Reshaping a nanobody against a Streptomyces DUF6221 family protein

The starting design was a 114-residue nanobody with no reliably defined position on its target, a DUF6221 family protein from Streptomyces. All structures and outcomes described here were computed, not measured.

Target sequence: MNQPTNTQGENILAYLDRVISEREKSAQEACDGGEGRWHSGWREDYFACPDDDPEDGESIGAGVSDERDSTVVYDEGRPSKAQSIHIALNDPDSVLRRCAADRKMIGLMVTETSETGGQPLASRLLRHLAEGYGWTEDGR

Starting nanobody: QVQLQESGGGLVQAGGSLRLSCAASGSLFPHAVVGWYRQAPGKQREFVAISFGPSIDYAGSVKGRFTISRDNAKNTVYLQMNSLEPEDTAVYYCNVYRGDDGYWGQGTQVTVSA

The predicted pose of the binder on its target:
Amino acid sequence: MNQPTNTQGENILAYLDRVISEREKSAQEACDGGEGRWHSGWREDYFACPDDDPEDGESIGAGVSDERDSTVVYDEGRPSKAQSIHIALNDPDSVLRRCAADRKMIGLMVTETSETGGQPLASRLLRHLAEGYGWTEDGR
Amino acid sequence: QVQLQESGGGLVQAGGSLRLSCAASGSLFPHAVVGWYRQAPGKQREFVAISFGPSIDYAGSVKGRFTISRDNAKNTVYLQMNSLEPEDTAVYYCNVYRGDDGYWGQGTQVTVSA
């Protein structure tokens, strides 16, 4: 169960702080002592030895490595190249940056509402941002 | 309903320090967005500082001199103002949004003399 959900009647700011904190914690731990900057590694190594058939060469496939070239994920034939690229684009560093920016946007949205009287628009914007974190109006 | 009361304003010489407090009458959620704004005579109200969880943002003109903080046990938000300049003269307002509504204090005057 990795998808965050809210309960009926939950305070939206409490929900957002909780789910953003979970992502921040997960991302921080996934840095594993590094910077959390991952890249997709694509190698098609051709294993040649006296008995190997060159046409049987098997791609080592795509993998994901961190900024120290330590392996984050690799298995024979997995992840696919597209999957490895997607994983690397959503590395811990990127997640932490997005979380920090979202917290700043949340703050500005709610303060602008209080000052300008634009409560319905800011409430809609806040709810749309929260939907990206799994918020639903009915709770599930 | 939350009511906010600012205190700690006053007259101070340039280079001095003040600490503003904003006491909330109701429970201040740990998850609330808290902030400070100011309005100088003849100017629009401007952003000073906002805090949401570990995220803090400051206006460029006050960064490095002002610090927002909160004490949830005391239901109080603070603004520590150091190295004050005459241009910091304004009425300072605290703001709290708890996800149900936004609340503003009445303001406290800060005057910085040359």

Residues are numbered sequentially along each chain, without an antibody numbering scheme. Each step mutated the baseline, meaning the best nanobody so far.

The first step changed F to Y at position 29 in CDR1, P to L at position 54 in CDR2, and G to T at position 99 in CDR3. None of the original residues had assignable contacts. Predicted binding showed a loss relative to the baseline. The variant also lacked a dependable pose, so no contact explained the decline.

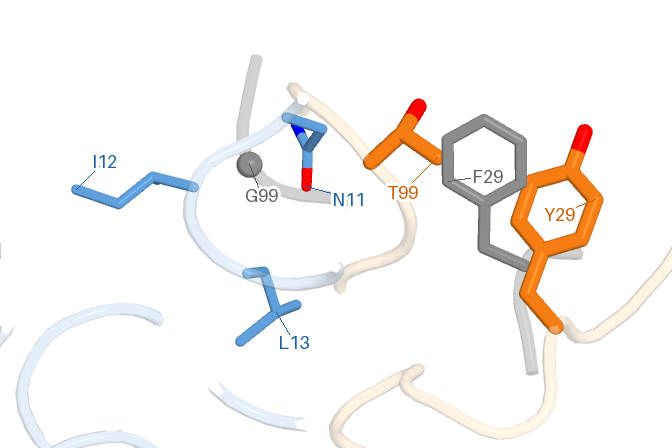
G to T at position 99 and F to Y at position 29 near target N11, I12 and L13, with old side chains gray, new ones orange and target residues blue. Throughout, dashed lines are the polar contacts of just the one model drawn; only those that persist from model to model count as bonds in the text.

The next step changed G to L at position 53 in CDR2 and Y to F at position 97 in CDR3, again at sites with no known partners. Relative to the baseline, these mutations made the nanobody a poorer predicted binder. Its placement remained uncertain, and the effects of the bulkier leucine and the missing hydroxyl could not be separated.

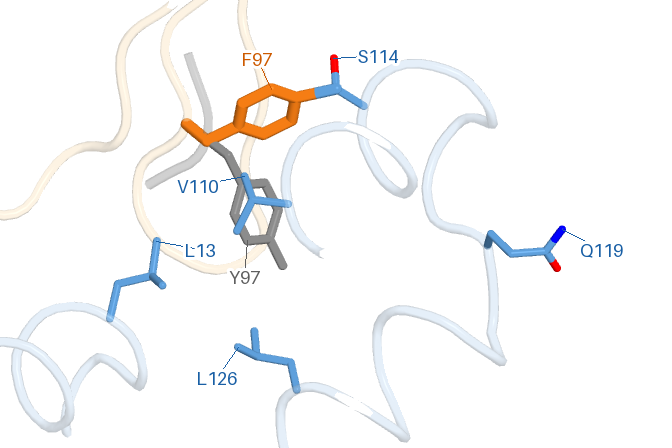
Y to F at position 97, with target L13, V110, S114, Q119 and L126.

Still working from the unplaced starting design, a step changed V to T at position 33 in CDR1 and R to H at position 98 in CDR3. Interaction with the target was predicted to be disfavoured. No clear binding mode emerged to suggest why, and the baseline stayed.

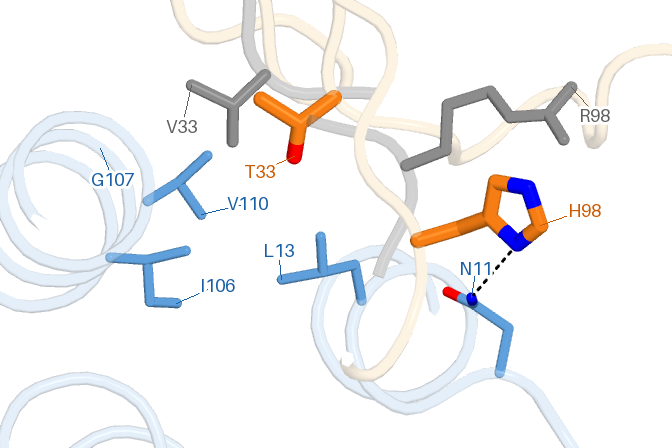
V to T at position 33 and R to H at position 98, with target N11, L13, I106, G107 and V110.

Then came I to V at position 50 in CDR2, with Y to F at position 97 and R to T at position 98, none of which had established contacts. Of the two designs, the better predicted binder was the variant, which became the baseline and had a defined pose.

Its V50 lay against target G107 and T111, and its T98 made a backbone hydrogen bond to target N11. Its F97 met target L13, V110, Q119, A122 and L126, a largely nonpolar patch that plausibly suited a ring without a hydroxyl. However, F97 had also appeared in a losing variant, so the gain could be credited only to the combination.

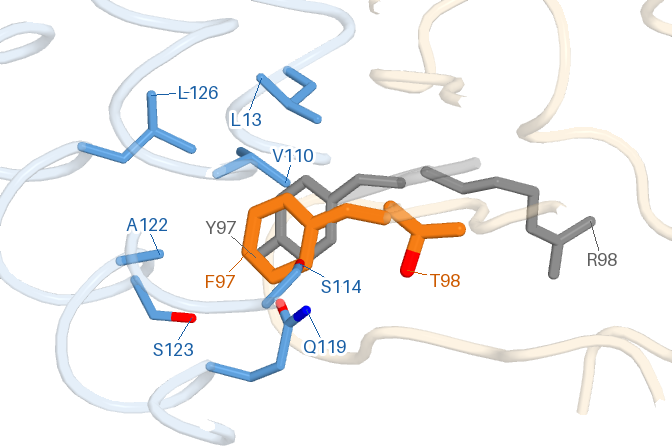
Y to F at position 97 and R to T at position 98, with target L13, V110, Q119, A122 and L126.

Two CDR3 mutations followed, G to Y at position 99 and G to R at position 102. The former glycine had made a backbone hydrogen bond to target S123, while the latter only grazed target Q119. The pair was predicted to make the nanobody bind better, and both were kept.

The new Y99 rested on target I12, S123 and L126. The new R102 formed a salt bridge with target E112 and a hydrogen bond to the backbone of target V110. Framework Y37 moved from target E115 to E112, hydrogen bonding to its backbone, while nanobody F47 lost its bond to target E115. Covering nonpolar surface and pairing opposite charges probably both helped.

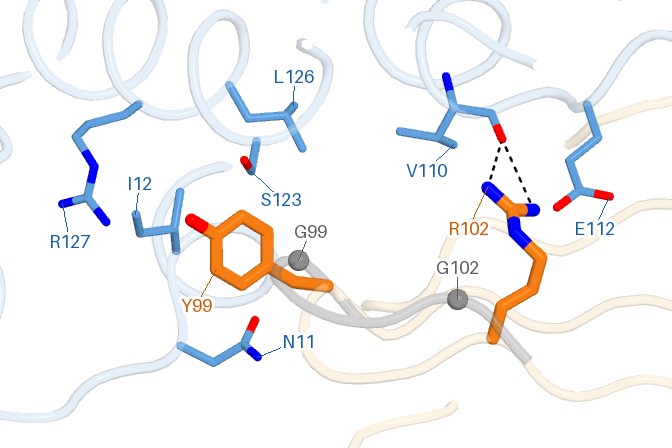
G to Y at position 99 and G to R at position 102, with target I12, V110, E112, S123 and L126.

In CDR2, the next step changed S to E at position 55 and I to T at position 56. The serine had touched target R103 and hydrogen bonded to the backbone of target K104, which the isoleucine just brushed. The variant showed improved predicted binding and became the baseline.

Its E55 lay along target A100, R103 and K104, while its T56 remained peripheral. An acidic side chain may suit this basic stretch of helix, although no salt bridge was seen.

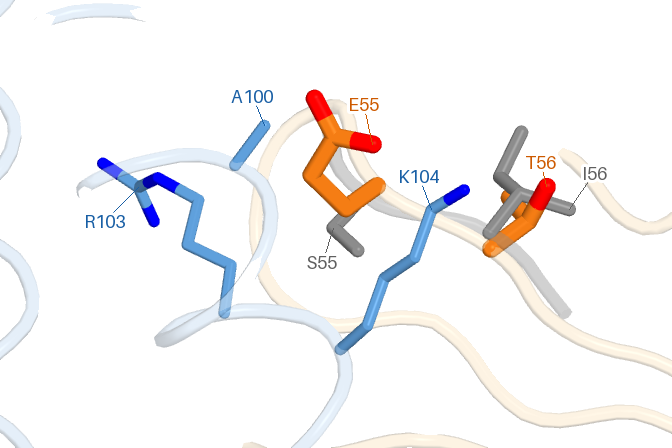
S to E at position 55 and I to T at position 56, with target A100, R103 and K104.

Two reversions came next, V to I at position 50 and Y to G at position 99. The valine had sat on target G107, and the tyrosine on target N11, I12, S123 and L126. In the model, the result for binding was a loss relative to the baseline, which was retained.

The isoleucine reached target L108 as well as G107, but the glycine only skimmed target N11 and L13. Losing the ring's broad packing probably outweighed anything the larger isoleucine added.

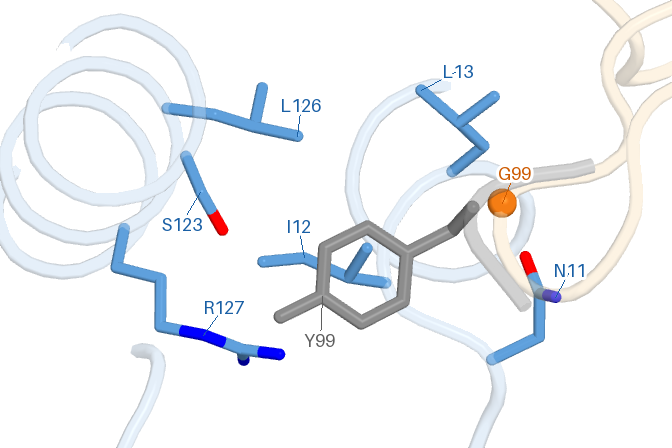
Y to G at position 99, with target N11, I12, L13, S123 and L126.

The following step changed F to L at position 29, P to E at position 30, and V to T at position 50. The phenylalanine had no persistent contact, the proline lightly touched target D17, and the valine rested on target G107. These mutations made the nanobody a better predicted binder than the baseline, and all were carried forward.

Neither new CDR1 residue held a lasting contact. The new T50 stayed against target G107 and hydrogen bonded to its backbone, and nanobody F97 and Y99 both picked up target L13. Glycine leaves a helix backbone accessible, so a valine-sized residue with a hydroxyl was a plausible fit, though its contribution was not isolated.

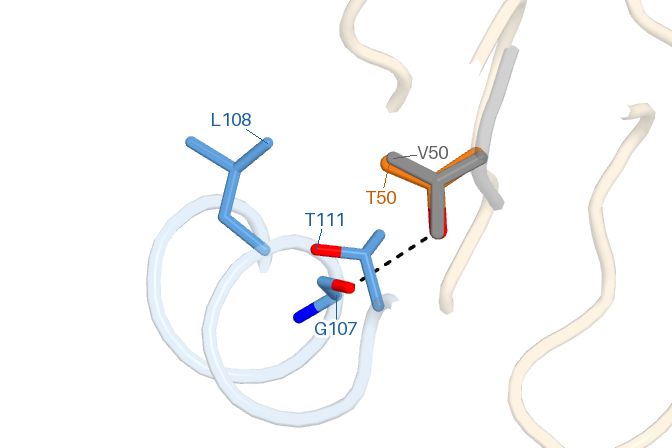
V to T at position 50, with target G107, L108 and T111.

Next were E to A at position 55 and T to V at position 98. The glutamate had spanned target A100, R103 and K104, and the threonine's backbone had bonded to target N11. Interaction with the target was predicted to be strongly disfavoured, and both mutations were dropped.

The alanine touched only target R103, and the valine had no stable partner. Nanobody T50 also let go of target G107, and nanobody D57 of target L108, suggesting that the loosening spread beyond the mutated sites.

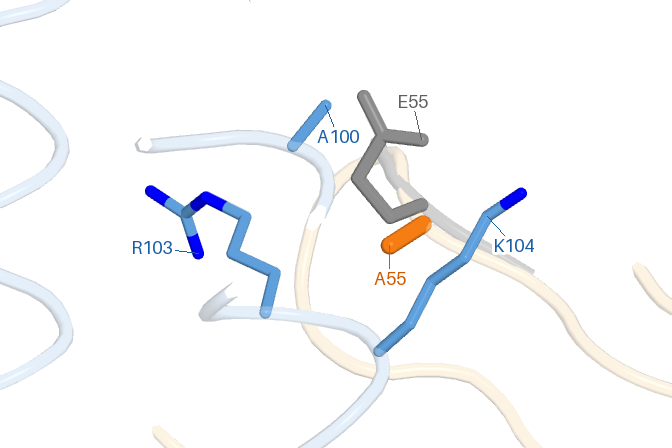
E to A at position 55, with target A100, R103 and K104.

Another step combined H to R at position 31 in CDR1, T to Q at position 56, and Y to Q at position 99. The histidine had touched target A14 and hydrogen bonded to target D17. The threonine had grazed target K104, and the tyrosine had covered target N11, I12, L13 and L126. Of the two designs, the baseline was by far the better predicted binder.

Despite its positive charge, the arginine lost target D17 and kept only A14. Position 56 stayed marginal, while Q99 retained only target N11, and nanobody Y37 and T98 lost their hydrogen bonds. Glutamine was probably a poor substitute for a ring on this nonpolar surface.

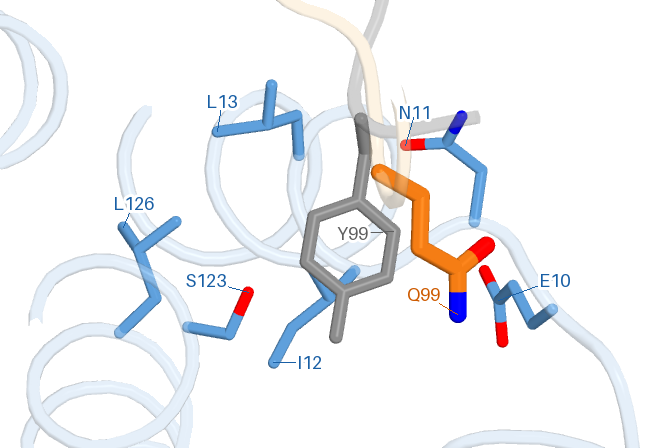
Y to Q at position 99, with target N11, I12, L13 and L126.

The same histidine and tyrosine, with the same partners, were then changed again, H to F at position 31 and Y to G at position 99. The mutations were predicted to make the nanobody bind much worse. No reliable pose remained, perhaps because phenylalanine could not supply the hydrogen bond to target D17 and glycine left the nonpolar patch uncovered.

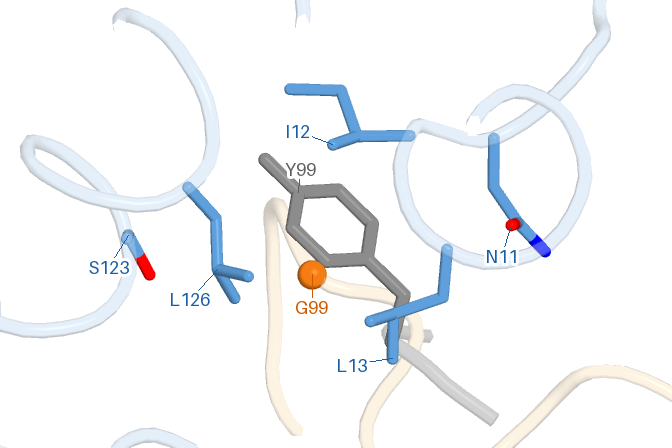
Y to G at position 99, with target N11, I12, L13, S123 and L126.

A further step changed H to I at position 31 and T to I at position 50, replacing residues that hydrogen bonded to target D17 and the target G107 backbone, respectively. The variant showed greatly reduced predicted binding.

Its I31 made no lasting contact, and its I50 touched target G107 without the hydrogen bond. The pose shifted, with nanobody Y37 leaving target E112 for T111 and nanobody F47 losing target T111. The two polar side chains may have helped hold the nanobody in register.

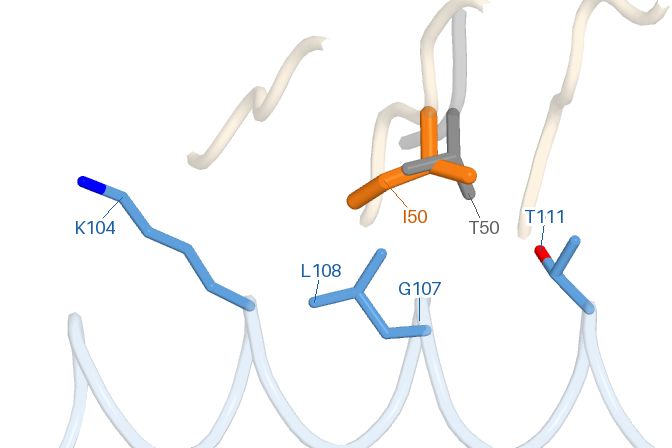
T to I at position 50, with target K104, G107, L108 and T111.

Within CDR3, the next mutations were F to D at position 97, Y to F at position 99, and R to N at position 102. The phenylalanine had packed against target L13 and V110, and the tyrosine against target N11, I12, L13 and L126. The arginine had held target E112 and the V110 backbone. Predicted binding showed a large loss relative to the baseline.

The new F99 preserved the tyrosine's nonpolar contacts. Both D97 and N102 hydrogen bonded to target S114, but the former lost target L13 and the latter could not replace the salt bridge. The likelier costs were therefore a charge beside nonpolar surface and the release of target E112, which nanobody Y37 also left.

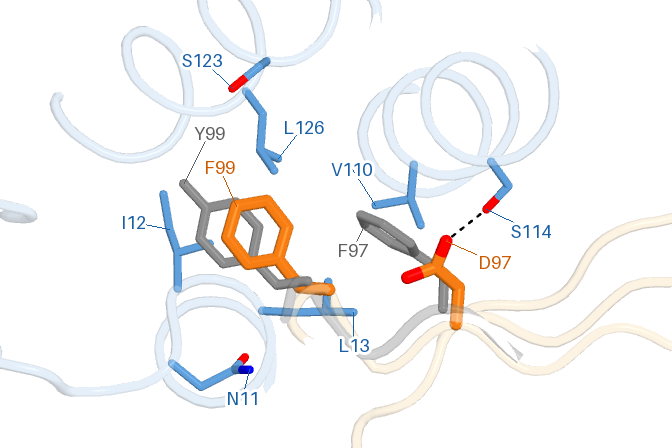
Y to F at position 99 and F to D at position 97, with target I12, L13, V110, S114 and L126.

Then came F to Y at position 52 in CDR2 and Y to K at position 99. The phenylalanine had nestled among target L13, D17, R103 and I106, spanning two helices, while the tyrosine covered the patch around target I12 and L126. Relative to the baseline, the variant was a far poorer predicted binder.

It could not be placed with confidence. The added hydroxyl may have crowded a snug site, but putting lysine on the nonpolar patch could equally explain the loss.

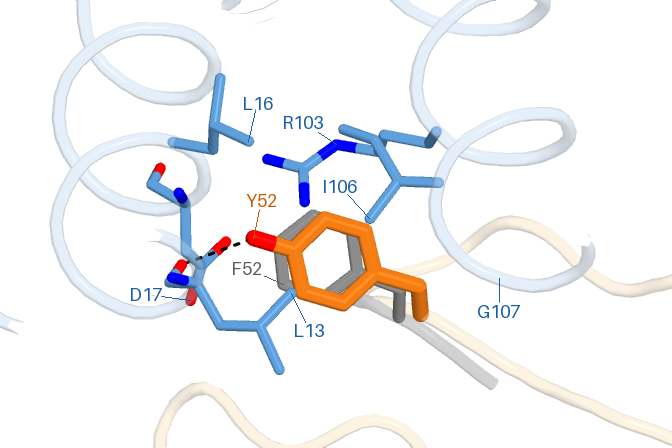
F to Y at position 52, with target L13, D17, R103 and I106.

The next combination was T to I at position 50, Y to S at position 99, and R to G at position 102. The original residues had engaged target G107, the I12 and L126 patch, and V110 and E112, respectively. Interaction was predicted to be heavily disfavoured. The pose again became uncertain, probably because hydrogen bonding, aromatic packing and charge pairing were stripped away together.

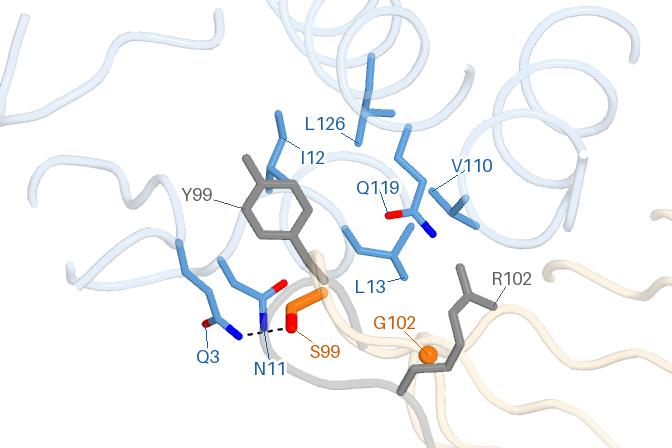
Y to S at position 99 and R to G at position 102, with target N11, I12, L13, V110 and L126.

Another step changed E to A at position 55, beside target A100, R103 and K104, and R to D at position 102, the partner of target V110 and E112. Of the two designs, the better predicted binder was the baseline.

The alanine again kept only target R103. The aspartate found no steady partner, consistent with repulsion by target E112, and nanobody Y37 and T50 lost their hydrogen bonds. This decline was smaller than when A55 accompanied V98, hinting that position 98 mattered in its own right.

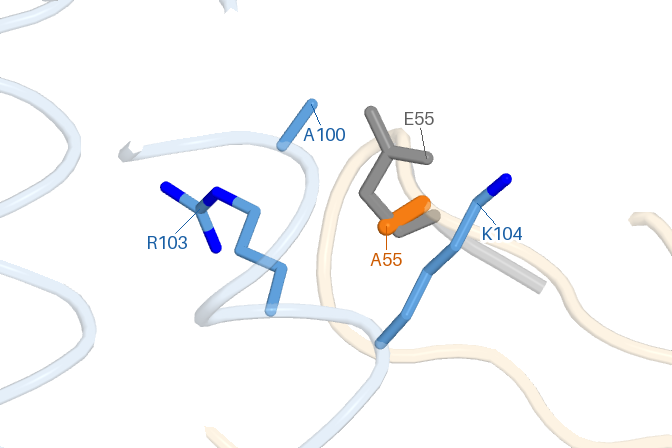
E to A at position 55, with target A100, R103 and K104.

Three starting residues were then restored, through T to I at position 50, E to S at position 55, and Y to G at position 99. The outgoing residues had contacted target G107, the basic stretch at R103 and K104, and the I12 and L126 patch. The mutations were predicted to make the nanobody bind much worse.

The isoleucine touched target G107 and L108 without a hydrogen bond. The serine touched target R103 and bonded to the A100 backbone but lost K104, and the glycine merely brushed target N11 and L13. The new contacts apparently did not make up for those surrendered.

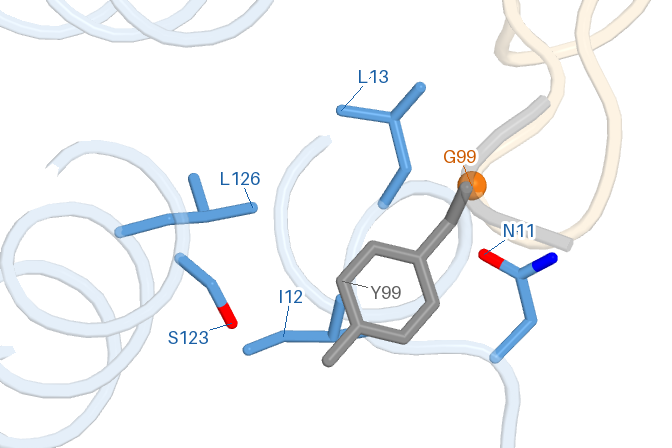
Y to G at position 99, with target N11, I12, L13, S123 and L126.

The best design overall was thus the baseline established when T50 was introduced. It differed from the start by L29, E30, T50, E55, T56, F97, T98, Y99 and R102, and had far better predicted binding and a confidently modelled interface.

Final nanobody: QVQLQESGGGLVQAGGSLRLSCAASGSLLEHAVVGWYRQAPGKQREFVATSFGPETDYAGSVKGRFTISRDNAKNTVYLQMNSLEPEDTAVYYCNVFTYDDRYWGQGTQVTVSA

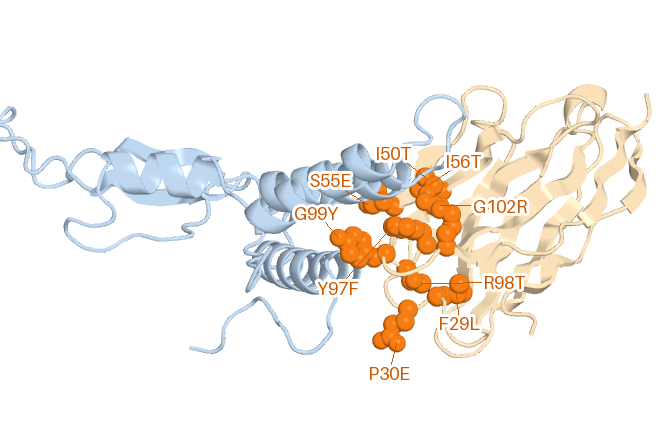
The final complex, with the target pale blue, the nanobody pale orange and side chains that differ from the start as orange spheres.

Against this target, the predictions favoured aromatic side chains over the nonpolar helical surface. Nanobody F52 met target L13 and I106, F97 met target L13 and V110, and Y99 met target I12, L13 and L126. Nanobody V33 added packing on target L13, G107 and V110, and framework F47 on target L108 and T111.

Around this core, the predictions favoured well-matched polar residues: histidine at 31 for target D17, a compact threonine at 50 for the target G107 backbone, and glutamate at 55 beside target R103 and K104. Arginine at 102 paired with target E112, supported by framework Y37 and W104, while nanobody T98 and D100 hydrogen bonded to target N11. Nanobody positions 29, 30 and 56 contributed little direct contact.

The models argued against small or charged residues and glutamine at 99, an acid at 97, a return to isoleucine at 50, shortening the side chain at 55, and giving up H31, T98 or R102. Because mutations always came in groups, these preferences rest on patterns across variants, and no single mutation was tested alone.